# Computational notebook: a helical minibinder against glycine cleavage system H protein

The target is glycine cleavage system H protein, from Neoptera.

Target sequence: MRMARLVIRISRCAAKTLVSHGRTDLIGTIPARTPLLTAIRSITTTRYLRTERWYTDKHEWVTVDGKVGTVGISDYAQEALGDVVYVQLPDVGSTIKKGEECGALESVKAASELISPVSGKVIEKNESVESKPSLINTSCYKDGWLFKVELSEKDEVKSLMNEESYNTFLKETDAH

Starting binder sequence, the first reference: SLYEMGKATLEGLQSAEVALQKKYKGSPEINKEIKKTFREIVKEAIALFQVLEELERRRNGIHHQ

Predicted complex (target, then binder):
């Protein structure tokens, strides 16, 4: 039990109940509104908004959960690199600074430095990516995350681009 | 193909680096040198394969200025 299926079933059941009773005129105090259905959709939409990503002009992203930032590369970056076959990730326990080179992502097509979007202590690296670098190409926003940082300067994230600003930045980059 | 040979070469280098890092897990200074050395080797391999791909393209008679 769980997940989107449960939410969808509840929404459909509520709608059927309202339609099948034929008492809509007695409940005319809620005309044209399905506040329950709207509230359920709003809750579902809010789940999407919880995964906000912040981006750099080096095409890296970070998501923040409490004091922990998860770092990866954007879909644009993985497409530009091609098949990623070699990675070096920062060592767990090391301290990194925003803008500092902390690793590498390489393909036969291109070599790219990994530039940290945030400052802090590396608390985890994705060992699955080290054994299977193609995860970066197939799942750059989910299974292809690179490392996690315990943030020392949480305000650094506020200076990064949100998805809308990043998409605008990409348009300007592609114009050339 | 040359592209597939390049991928296999880099995959082999990744595996070798991981194996060496595992062997010298207790020696941070050695592991630092392993990472540095393999990073340089990979950069050179990529540069070589890019040159070879360009030369192969020219040999196949594709001439655009």
């Amino acid at each position: 039990m769980r997940m989107a299926r449960l939410v969808i079933r509840i929404s459909r059941c509520a709608a059927k109940t309202l339609v099948s009773h034929g008492r809509t005129d007695l409940i005319g105090t809620i005309p044209a509104r399905t506040p329950l259905l709207t509230a359920i959709r709003s809750i579902t939409t809010t789940r999407y908004l919880r995964t906000e990503r912040w981006y750099t002009d080096k095409h890296e992203w970070v998501t923040v959960d409490g004091k922990v930032g998860t770092v990866g590369i954007s879909d644009y970056a993985q497409e530009a690199l091609g098949d990623v076959v070699y990675v070096q990730l920062p060592d767990v326990g090391s301290t990194i600074k925003k803008g500092e080179e902390c690793g590498a992502l390489e393909s036969v097509k291109a070599a790219s430095e990994l530039i940290s979007p945030v400052s802090g202590k590396v608390i985890e690296k994705n060992e699955s990516v080290e054994s299977k670098p193609s995860l970066i190409n197939t799942s750059c926003y989910k299974d292809g995350w690179l490392f996690k940082v315990e943030l020392s300067e949480k305000d650094e994230v506020k200076s990064l681009m949100n998805e809308e600003s990043y998409n605008t930045f990409l348009k300007e980059t592609d114009a050339h | 193909s040359l592209y597939e040979m390049g991928k296999a070469t880099l995959e082999g280098l990744q595996s070798a680096e991981v194996a060496l890092q595992k062997k010298y897990k207790g020696s941070p200074e050695i592991n630092k040198e392993i990472k540095k050395t393999f990073r340089e080797i990979v950069k050179e391999a990529i540069a070589l394969f890019q040159v070879l791909e360009e030369l192969e393209r020219r040999r196949n008679g594709i001439h655009h200025q």

All structures and binding effects below are computed; plausible as they may be, none has been measured.

## 1. Q50D

The variant changes binder Gln50, on helix 2, to aspartate. Predicted binding is essentially unchanged, and the reference stays. Gln50's side chain hydrogen-bonds to the backbone of target Lys109; Asp50 instead forms a salt bridge with target Arg2. Elsewhere, binder Lys43 loses its salt bridge with target Glu113, and binder Ile46 loses packing on target Ala110 and Ala111. The new charge pair may simply offset these losses.

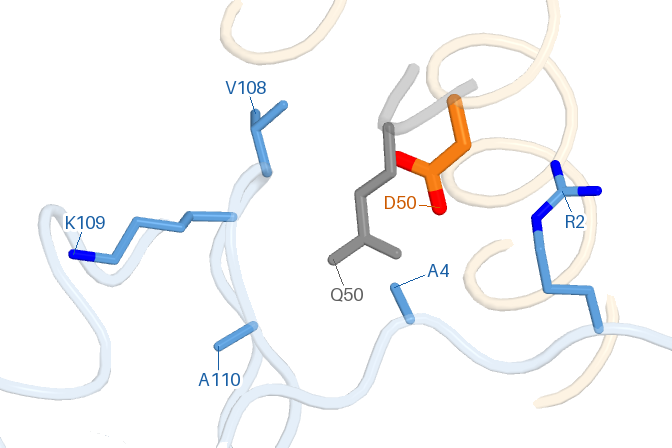
Q50D in close-up, with the old side chain gray, the new one orange, and target residues including Arg2, Lys109 and Ala110 blue. Each close-up shows one of several predicted models, with close polar atoms joined by dashes; the text follows the consensus of the predictions, so the two can differ.

## 2. Q14N

Binder Gln14, on helix 1, becomes asparagine. The result is a large predicted gain, and Asn14 enters the reference. Gln14 packs on target Tyr86 and hydrogen-bonds through its side chain to the backbone of target Val87. The shorter Asn14 keeps these contacts and adds a hydrogen bond to the backbone of target Glu130. That extra polar contact probably contributes, and it outweighs the loss of Lys7's packing on Val108 and Lys43's salt bridge with Glu113.

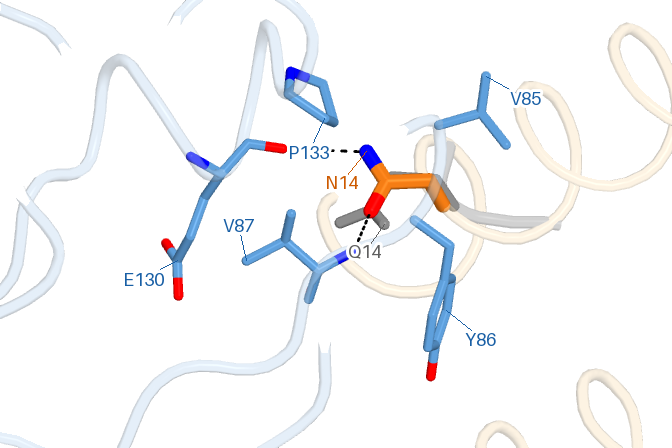
Q14N in close-up, with target Tyr86, Val87 and Glu130 among the residues drawn.

## 3. L10F, E11K

Two neighbours on helix 1 change together: Leu10 to phenylalanine and Glu11 to lysine. The variant is expected to be a much weaker binder, so neither change is kept. In the reference, Leu10 packs on target Val85 and Val108, and Glu11 packs on Val85. The variant has no reliably modelled placement, so its new contacts cannot be read. A bulkier aromatic ring at 10 may fit poorly, but the reversed charge at 11 could equally matter.

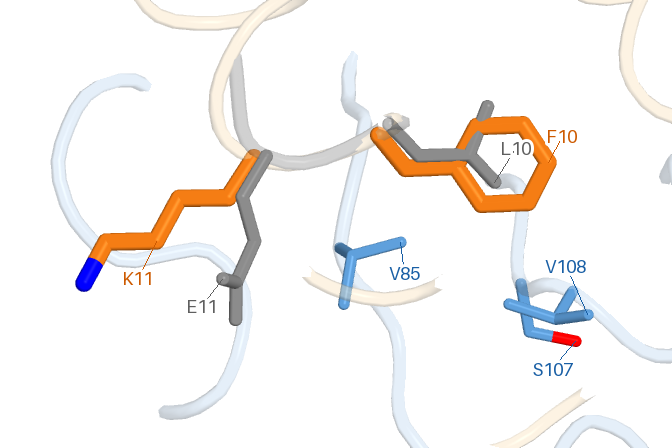
L10F and E11K, with the variant laid onto the earlier design's pose near target Val85, Ser107 and Val108.

## 4. K35R

Binder Lys35, on helix 2, becomes arginine. The predicted effect is strongly negative, and lysine stays. Lys35 packs on target Gln88, its backbone hydrogen-bonds to Gln88, and its side chain reaches the backbone of Leu89 and forms a salt bridge with Asp91. Arg35 retains only the packing on Gln88. Since arginine carries the same positive charge, the loss seems to come from how the larger side chain is accommodated in this particular design.

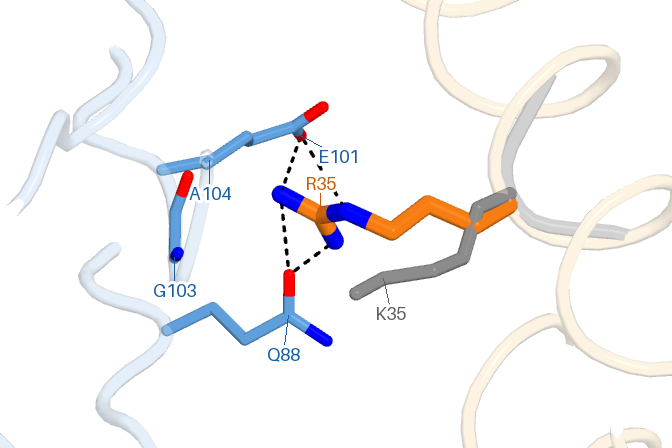
K35R, with the old binder laid onto the new pose and target Gln88, Glu101, Gly103 and Ala104 drawn.

## 5. V42K, Q50T

On helix 2, Val42 becomes lysine and Gln50 becomes threonine. By the score this variant is far inferior to the reference, which remains in place. Val42 packs on target Tyr86 and Glu106, while Gln50's side chain hydrogen-bonds to the backbone of Lys109. The model does not settle on a trustworthy position for the changed binder. Placing a charged side chain where a small hydrophobic one packs against Tyr86 is a likely cost, though the pair leaves the two effects unseparated.

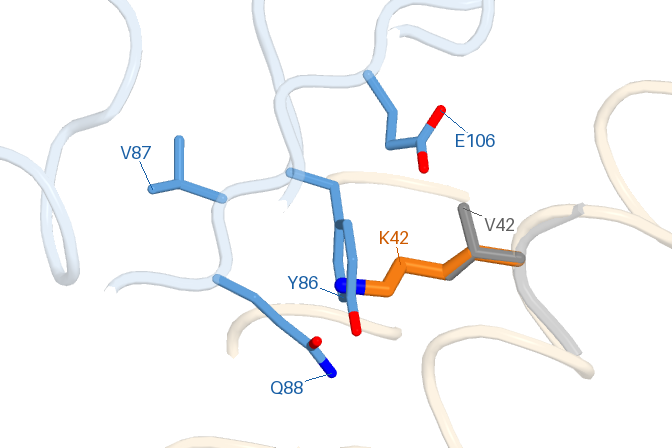
V42K, with the variant laid onto the earlier design's pose beside target Tyr86, Val87, Gln88 and Glu106.

## 6. N14P

Binder Asn14 changes to proline. There is a large predicted loss, and asparagine stays. Asn14's packing on target Tyr86 and its hydrogen bonds to the backbones of Val87 and Glu130 disappear; Pro14 packs on target Ser131 and Pro133 instead. The whole pose shifts: binder Tyr3 loses its contacts with Asp83 and Val108, and Lys7 its packing on Val85. Proline's side chain has no polar group to replace asparagine's, which probably contributes.

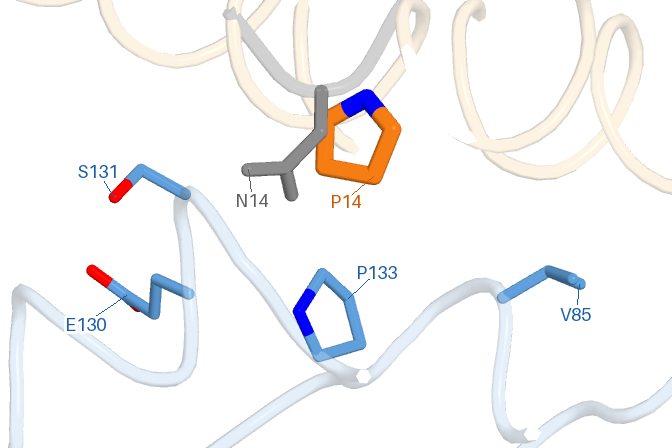
N14P, with the old binder laid onto the new pose and target Val85, Glu130, Ser131 and Pro133 drawn.

## 7. K7D, E11D

Helix 1 takes two aspartates, replacing Lys7 and Glu11. Predicted binding is greatly reduced, and both changes are dropped. Lys7 packs on target Asp83 and Val85 and forms a salt bridge with Asp83; Glu11 packs on Val85. No dependable placement emerges for the variant. Asp7 would put negative charge near negative Asp83, a plausible source of repulsion, but the contribution of the shorter acid at 11 remains unknown.

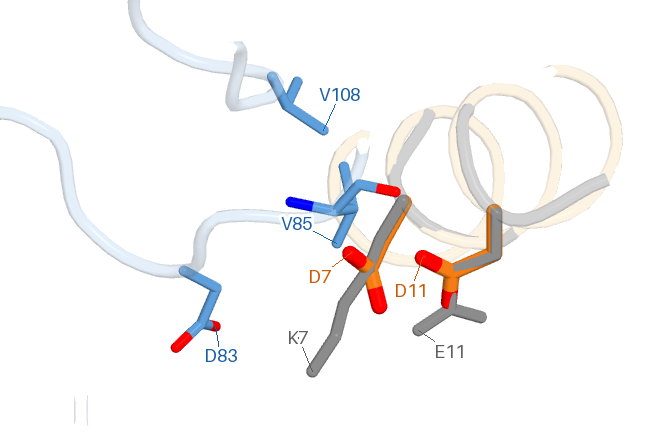
K7D and E11D, with the variant laid onto the earlier design's pose near target Asp83, Val85 and Val108.

## 8. N14Q, N31Q

Asn14 returns to glutamine while Asn31, on helix 2, also becomes glutamine. The variant is expected to be a far weaker binder, and the reference holds. Gln14 shows the same contacts as Asn14: packing on target Tyr86 and hydrogen bonds to the backbones of Val87 and Glu130. Residue 31 has no steady target contact before or after. The pose shifts, but these contacts do not explain the size of the loss.

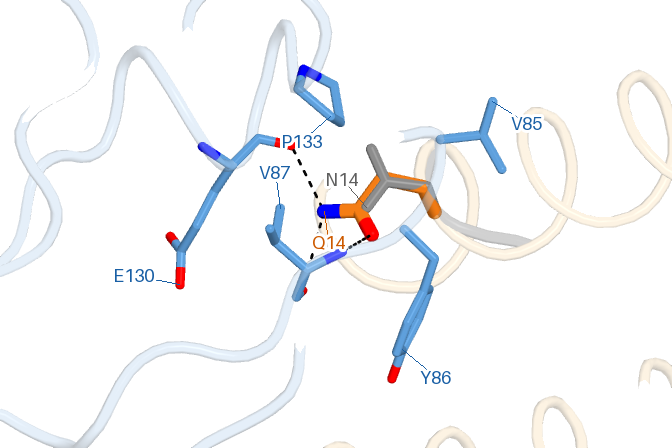
N14Q, with the old binder laid onto the new pose and target Tyr86, Val87, Glu130 and Pro133 among the residues drawn.

## 9. L10A, F38N

Leu10 is cut back to alanine, and Phe38 on helix 2 becomes asparagine. The predicted effect is strongly negative; neither change is carried forward. Ala10 keeps packing on target Val85 but loses Val108, consistent with its smaller side chain. Position 38 makes only marginal contact in either form. With the pose shifted, Asn14 loses its hydrogen bond to the Val87 backbone and Glu17 its bond to Gln88. Which change drives the loss is unresolved.

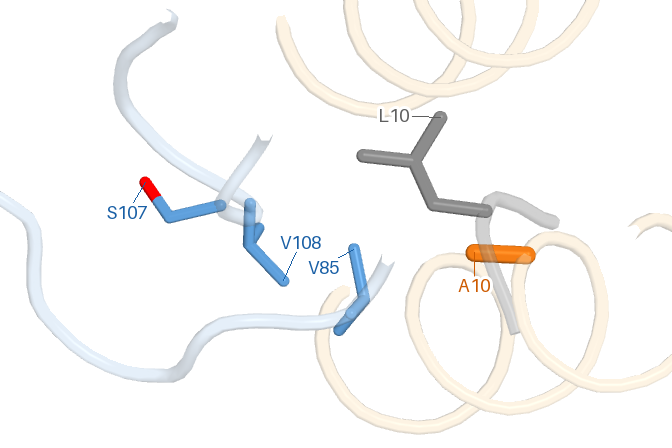
L10A in close-up, with target Val85, Ser107 and Val108 drawn.

## 10. G6K, I46T

Gly6, on helix 1, becomes lysine, and Ile46, on helix 2, becomes threonine. Together they bring a predicted gain, and both join the reference. Gly6 only grazes target Val108; Lys6 packs on it and hydrogen-bonds to its backbone through the side chain. Thr46 gives up Ile46's packing on target Glu106 and Ala111, keeping slight contact with Glu106. Tyr3 and Lys7 lose their polar contacts with Asp83. The new reach of Lys6 may help, but the pair does not isolate it.

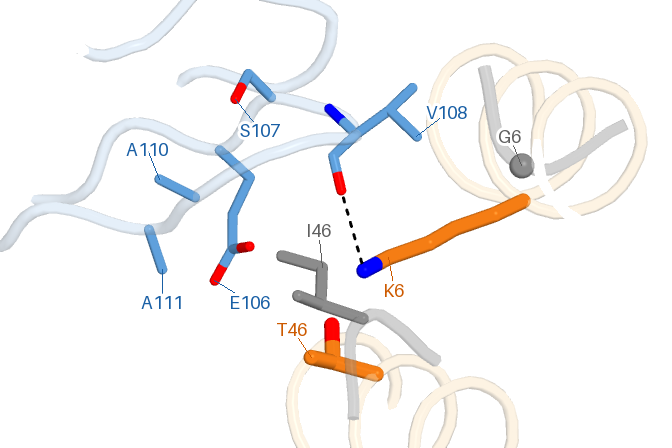
G6K and I46T in close-up, with target Glu106, Val108, Ala110 and Ala111 among the residues drawn.

## 11. N31T, K35R

Asn31 becomes threonine, and Lys35 again becomes arginine, now in the updated reference. This variant is superior by the score, so both changes are kept. Thr31 gains a hydrogen bond to target Asp91, where Asn31 has no steady contact. Arg35 preserves the backbone hydrogen bond to Gln88, the packing on Gln88 and Asp91, and the salt bridge with Asp91, losing only the side-chain bond to Leu89's backbone. Arginine is thus tolerated here, unlike in variant 4; the surrounding design appears to matter.

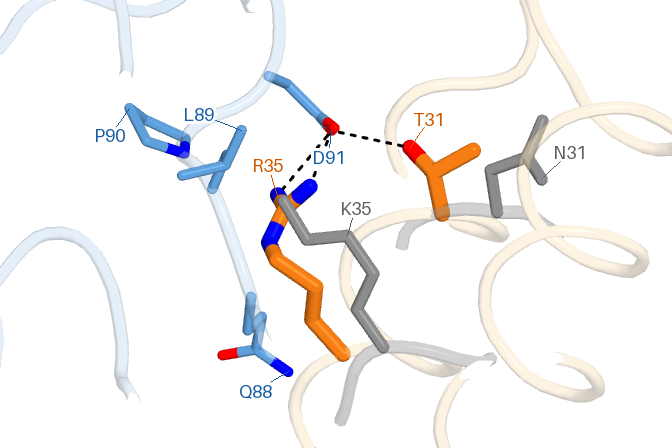
N31T and K35R in close-up, with target Gln88, Leu89, Pro90 and Asp91 drawn.

## 12. Y3F, R35Y

Tyr3 becomes phenylalanine and Arg35 becomes tyrosine. Predicted binding is reduced, and the reference stands. Phe3 still packs on target Val108. Tyr35 gains packing on Leu89 and Pro90 and side-chain hydrogen bonds to Leu89's backbone and to Lys125, yet it loses the salt bridge with Asp91. Losing positive charge beside that acid is a plausible cost which the added contacts do not repay.

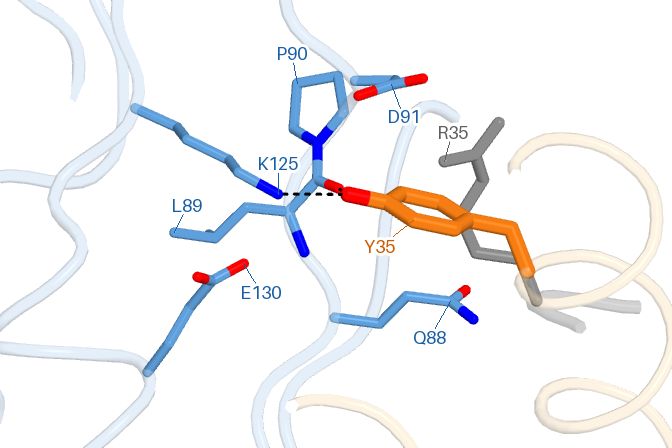
R35Y in close-up, with target Gln88, Leu89, Asp91 and Lys125 among the residues drawn.

## 13. N14Q, R35K

Two earlier residues return together: glutamine at 14 and lysine at 35. The variant is inferior by the score, and Asn14 and Arg35 remain. Gln14 packs on target Tyr86 and Val87 but loses the hydrogen bond to Glu130's backbone. Lys35 keeps the salt bridge with Asp91 and regains the side-chain bond to Leu89's backbone, while losing packing on Asp91. The missing Glu130 contact may contribute, though the changes are not separated.

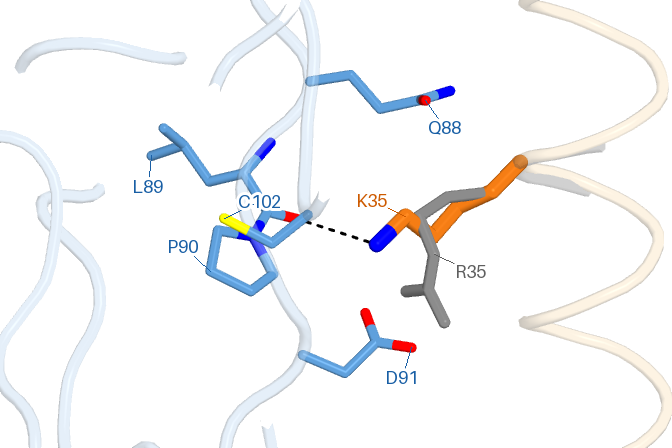
R35K in close-up, with target Gln88, Leu89, Pro90 and Asp91 among the residues drawn.

## 14. T31R, Q50D

Thr31 becomes arginine, and Gln50 becomes aspartate. Predicted binding is about the same, so neither change is adopted. Arg31 replaces threonine's hydrogen bond to target Asp91 with a salt bridge, a natural pairing of opposite charges. Residue 50 has no steady target contact in either form. Exchanging one polar link to Asp91 for another fits the flat result.

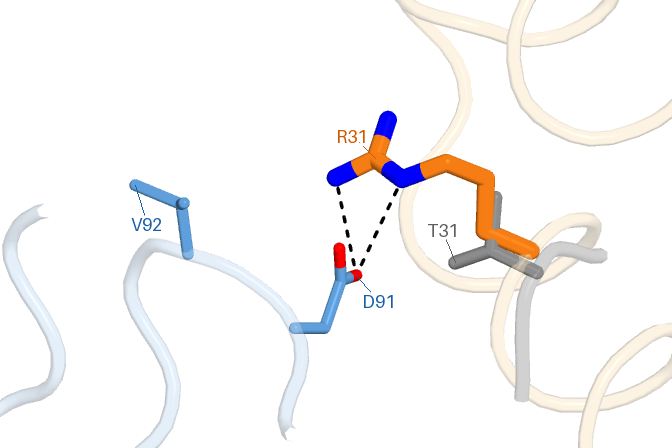
T31R in close-up, with target Asp91 and Val92 drawn.

## 15. T46I

Thr46 alone reverts to isoleucine. There is a predicted loss, and threonine stays. Ile46 packs on target Glu106, which Thr46 touches only lightly, and binder Arg39 gains a salt bridge with Glu106. The contacts therefore increase while the prediction worsens, so they do not explain the result. A greasy side chain facing an acid is a possible mismatch.

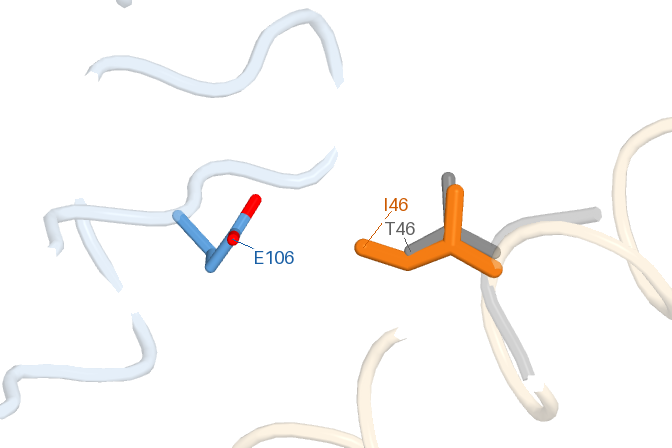
T46I in close-up, with target Glu106 drawn.

## 16. Y3F

Tyr3 alone becomes phenylalanine. The predicted effect is near zero, and tyrosine stays. Either ring packs on target Val108, and Tyr3's hydroxyl makes no recorded hydrogen bond in this reference, which may be why removing it matters little. Because variant 12 starts from the same reference, its loss likely comes mainly from R35Y.

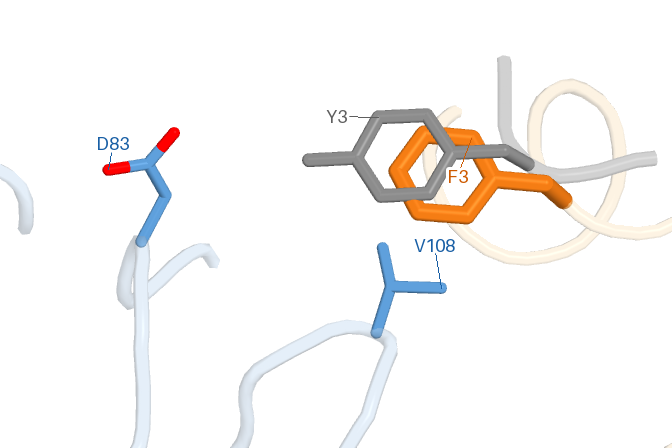
Y3F in close-up, with target Asp83 and Val108 drawn.

## 17. K6R, E17M

On helix 1, Lys6 becomes arginine and Glu17 becomes methionine. The variant is expected to be a much weaker binder, and both changes are rejected. Arg6 barely meets target Val108, losing lysine's packing and its hydrogen bond to the backbone. Met17 packs on target Tyr86 and Gln88 but cannot reproduce Glu17's hydrogen bonds to them. Loss of polar contacts at both sites may contribute; their shares are unknown.

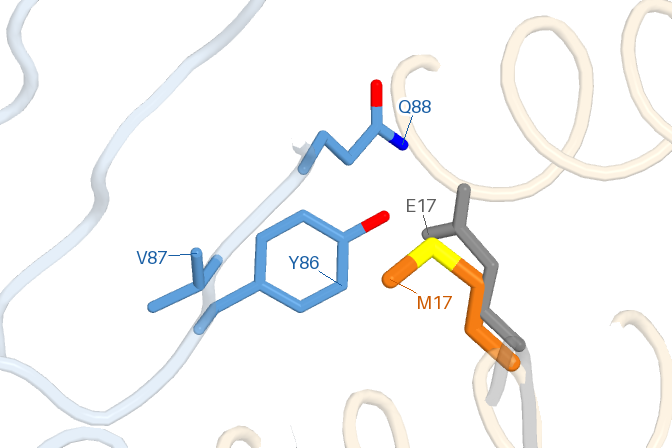
E17M in close-up, with target Tyr86, Val87 and Gln88 drawn.

## What this target wants from a binder

The overall best is the variant 11 design, carrying G6K, Q14N, N31T, K35R and I46T, with a large predicted gain over the start.

Final binder sequence: SLYEMKKATLEGLNSAEVALQKKYKGSPEITKEIRKTFREIVKEATALFQVLEELERRRNGIHHQ

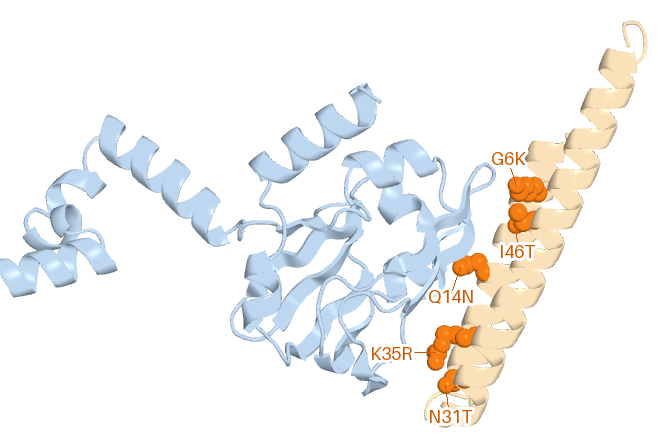
The whole final complex, with the target pale blue, the binder pale orange, and the side chains that differ from the start shown as orange spheres.

On helix 1, the predictions most clearly favor asparagine at 14, near target Tyr86, Val87 and Glu130: Q14N gains alone, proline fails, and both returns to glutamine lose in company. Leu10 and Glu11 sit against Val85, and every pair that alters them loses, so keeping them is the cautious choice. Lysine suits 7, near Asp83, and 6, where it reaches Val108, but neither is tested alone. Glu17's polar link to Tyr86 and Gln88 also looks worth keeping. Position 3 accepts either tyrosine or phenylalanine.

On helix 2, the predictions favor a positive side chain at 35 facing Asp91. Whether lysine or arginine is better depends on the surrounding design; tyrosine appears worse. Position 31 can address Asp91 through threonine or, apparently, arginine. Val42 packs against Tyr86 and Glu106, and lysine there is suspect, though tested only in a pair. Threonine is preferred over isoleucine at 46, despite fewer contacts. Position 50 tolerates aspartate without benefit.

What to avoid, on these predictions, is proline at 14, acid at 7 near Asp83, and judging a change by added contacts alone.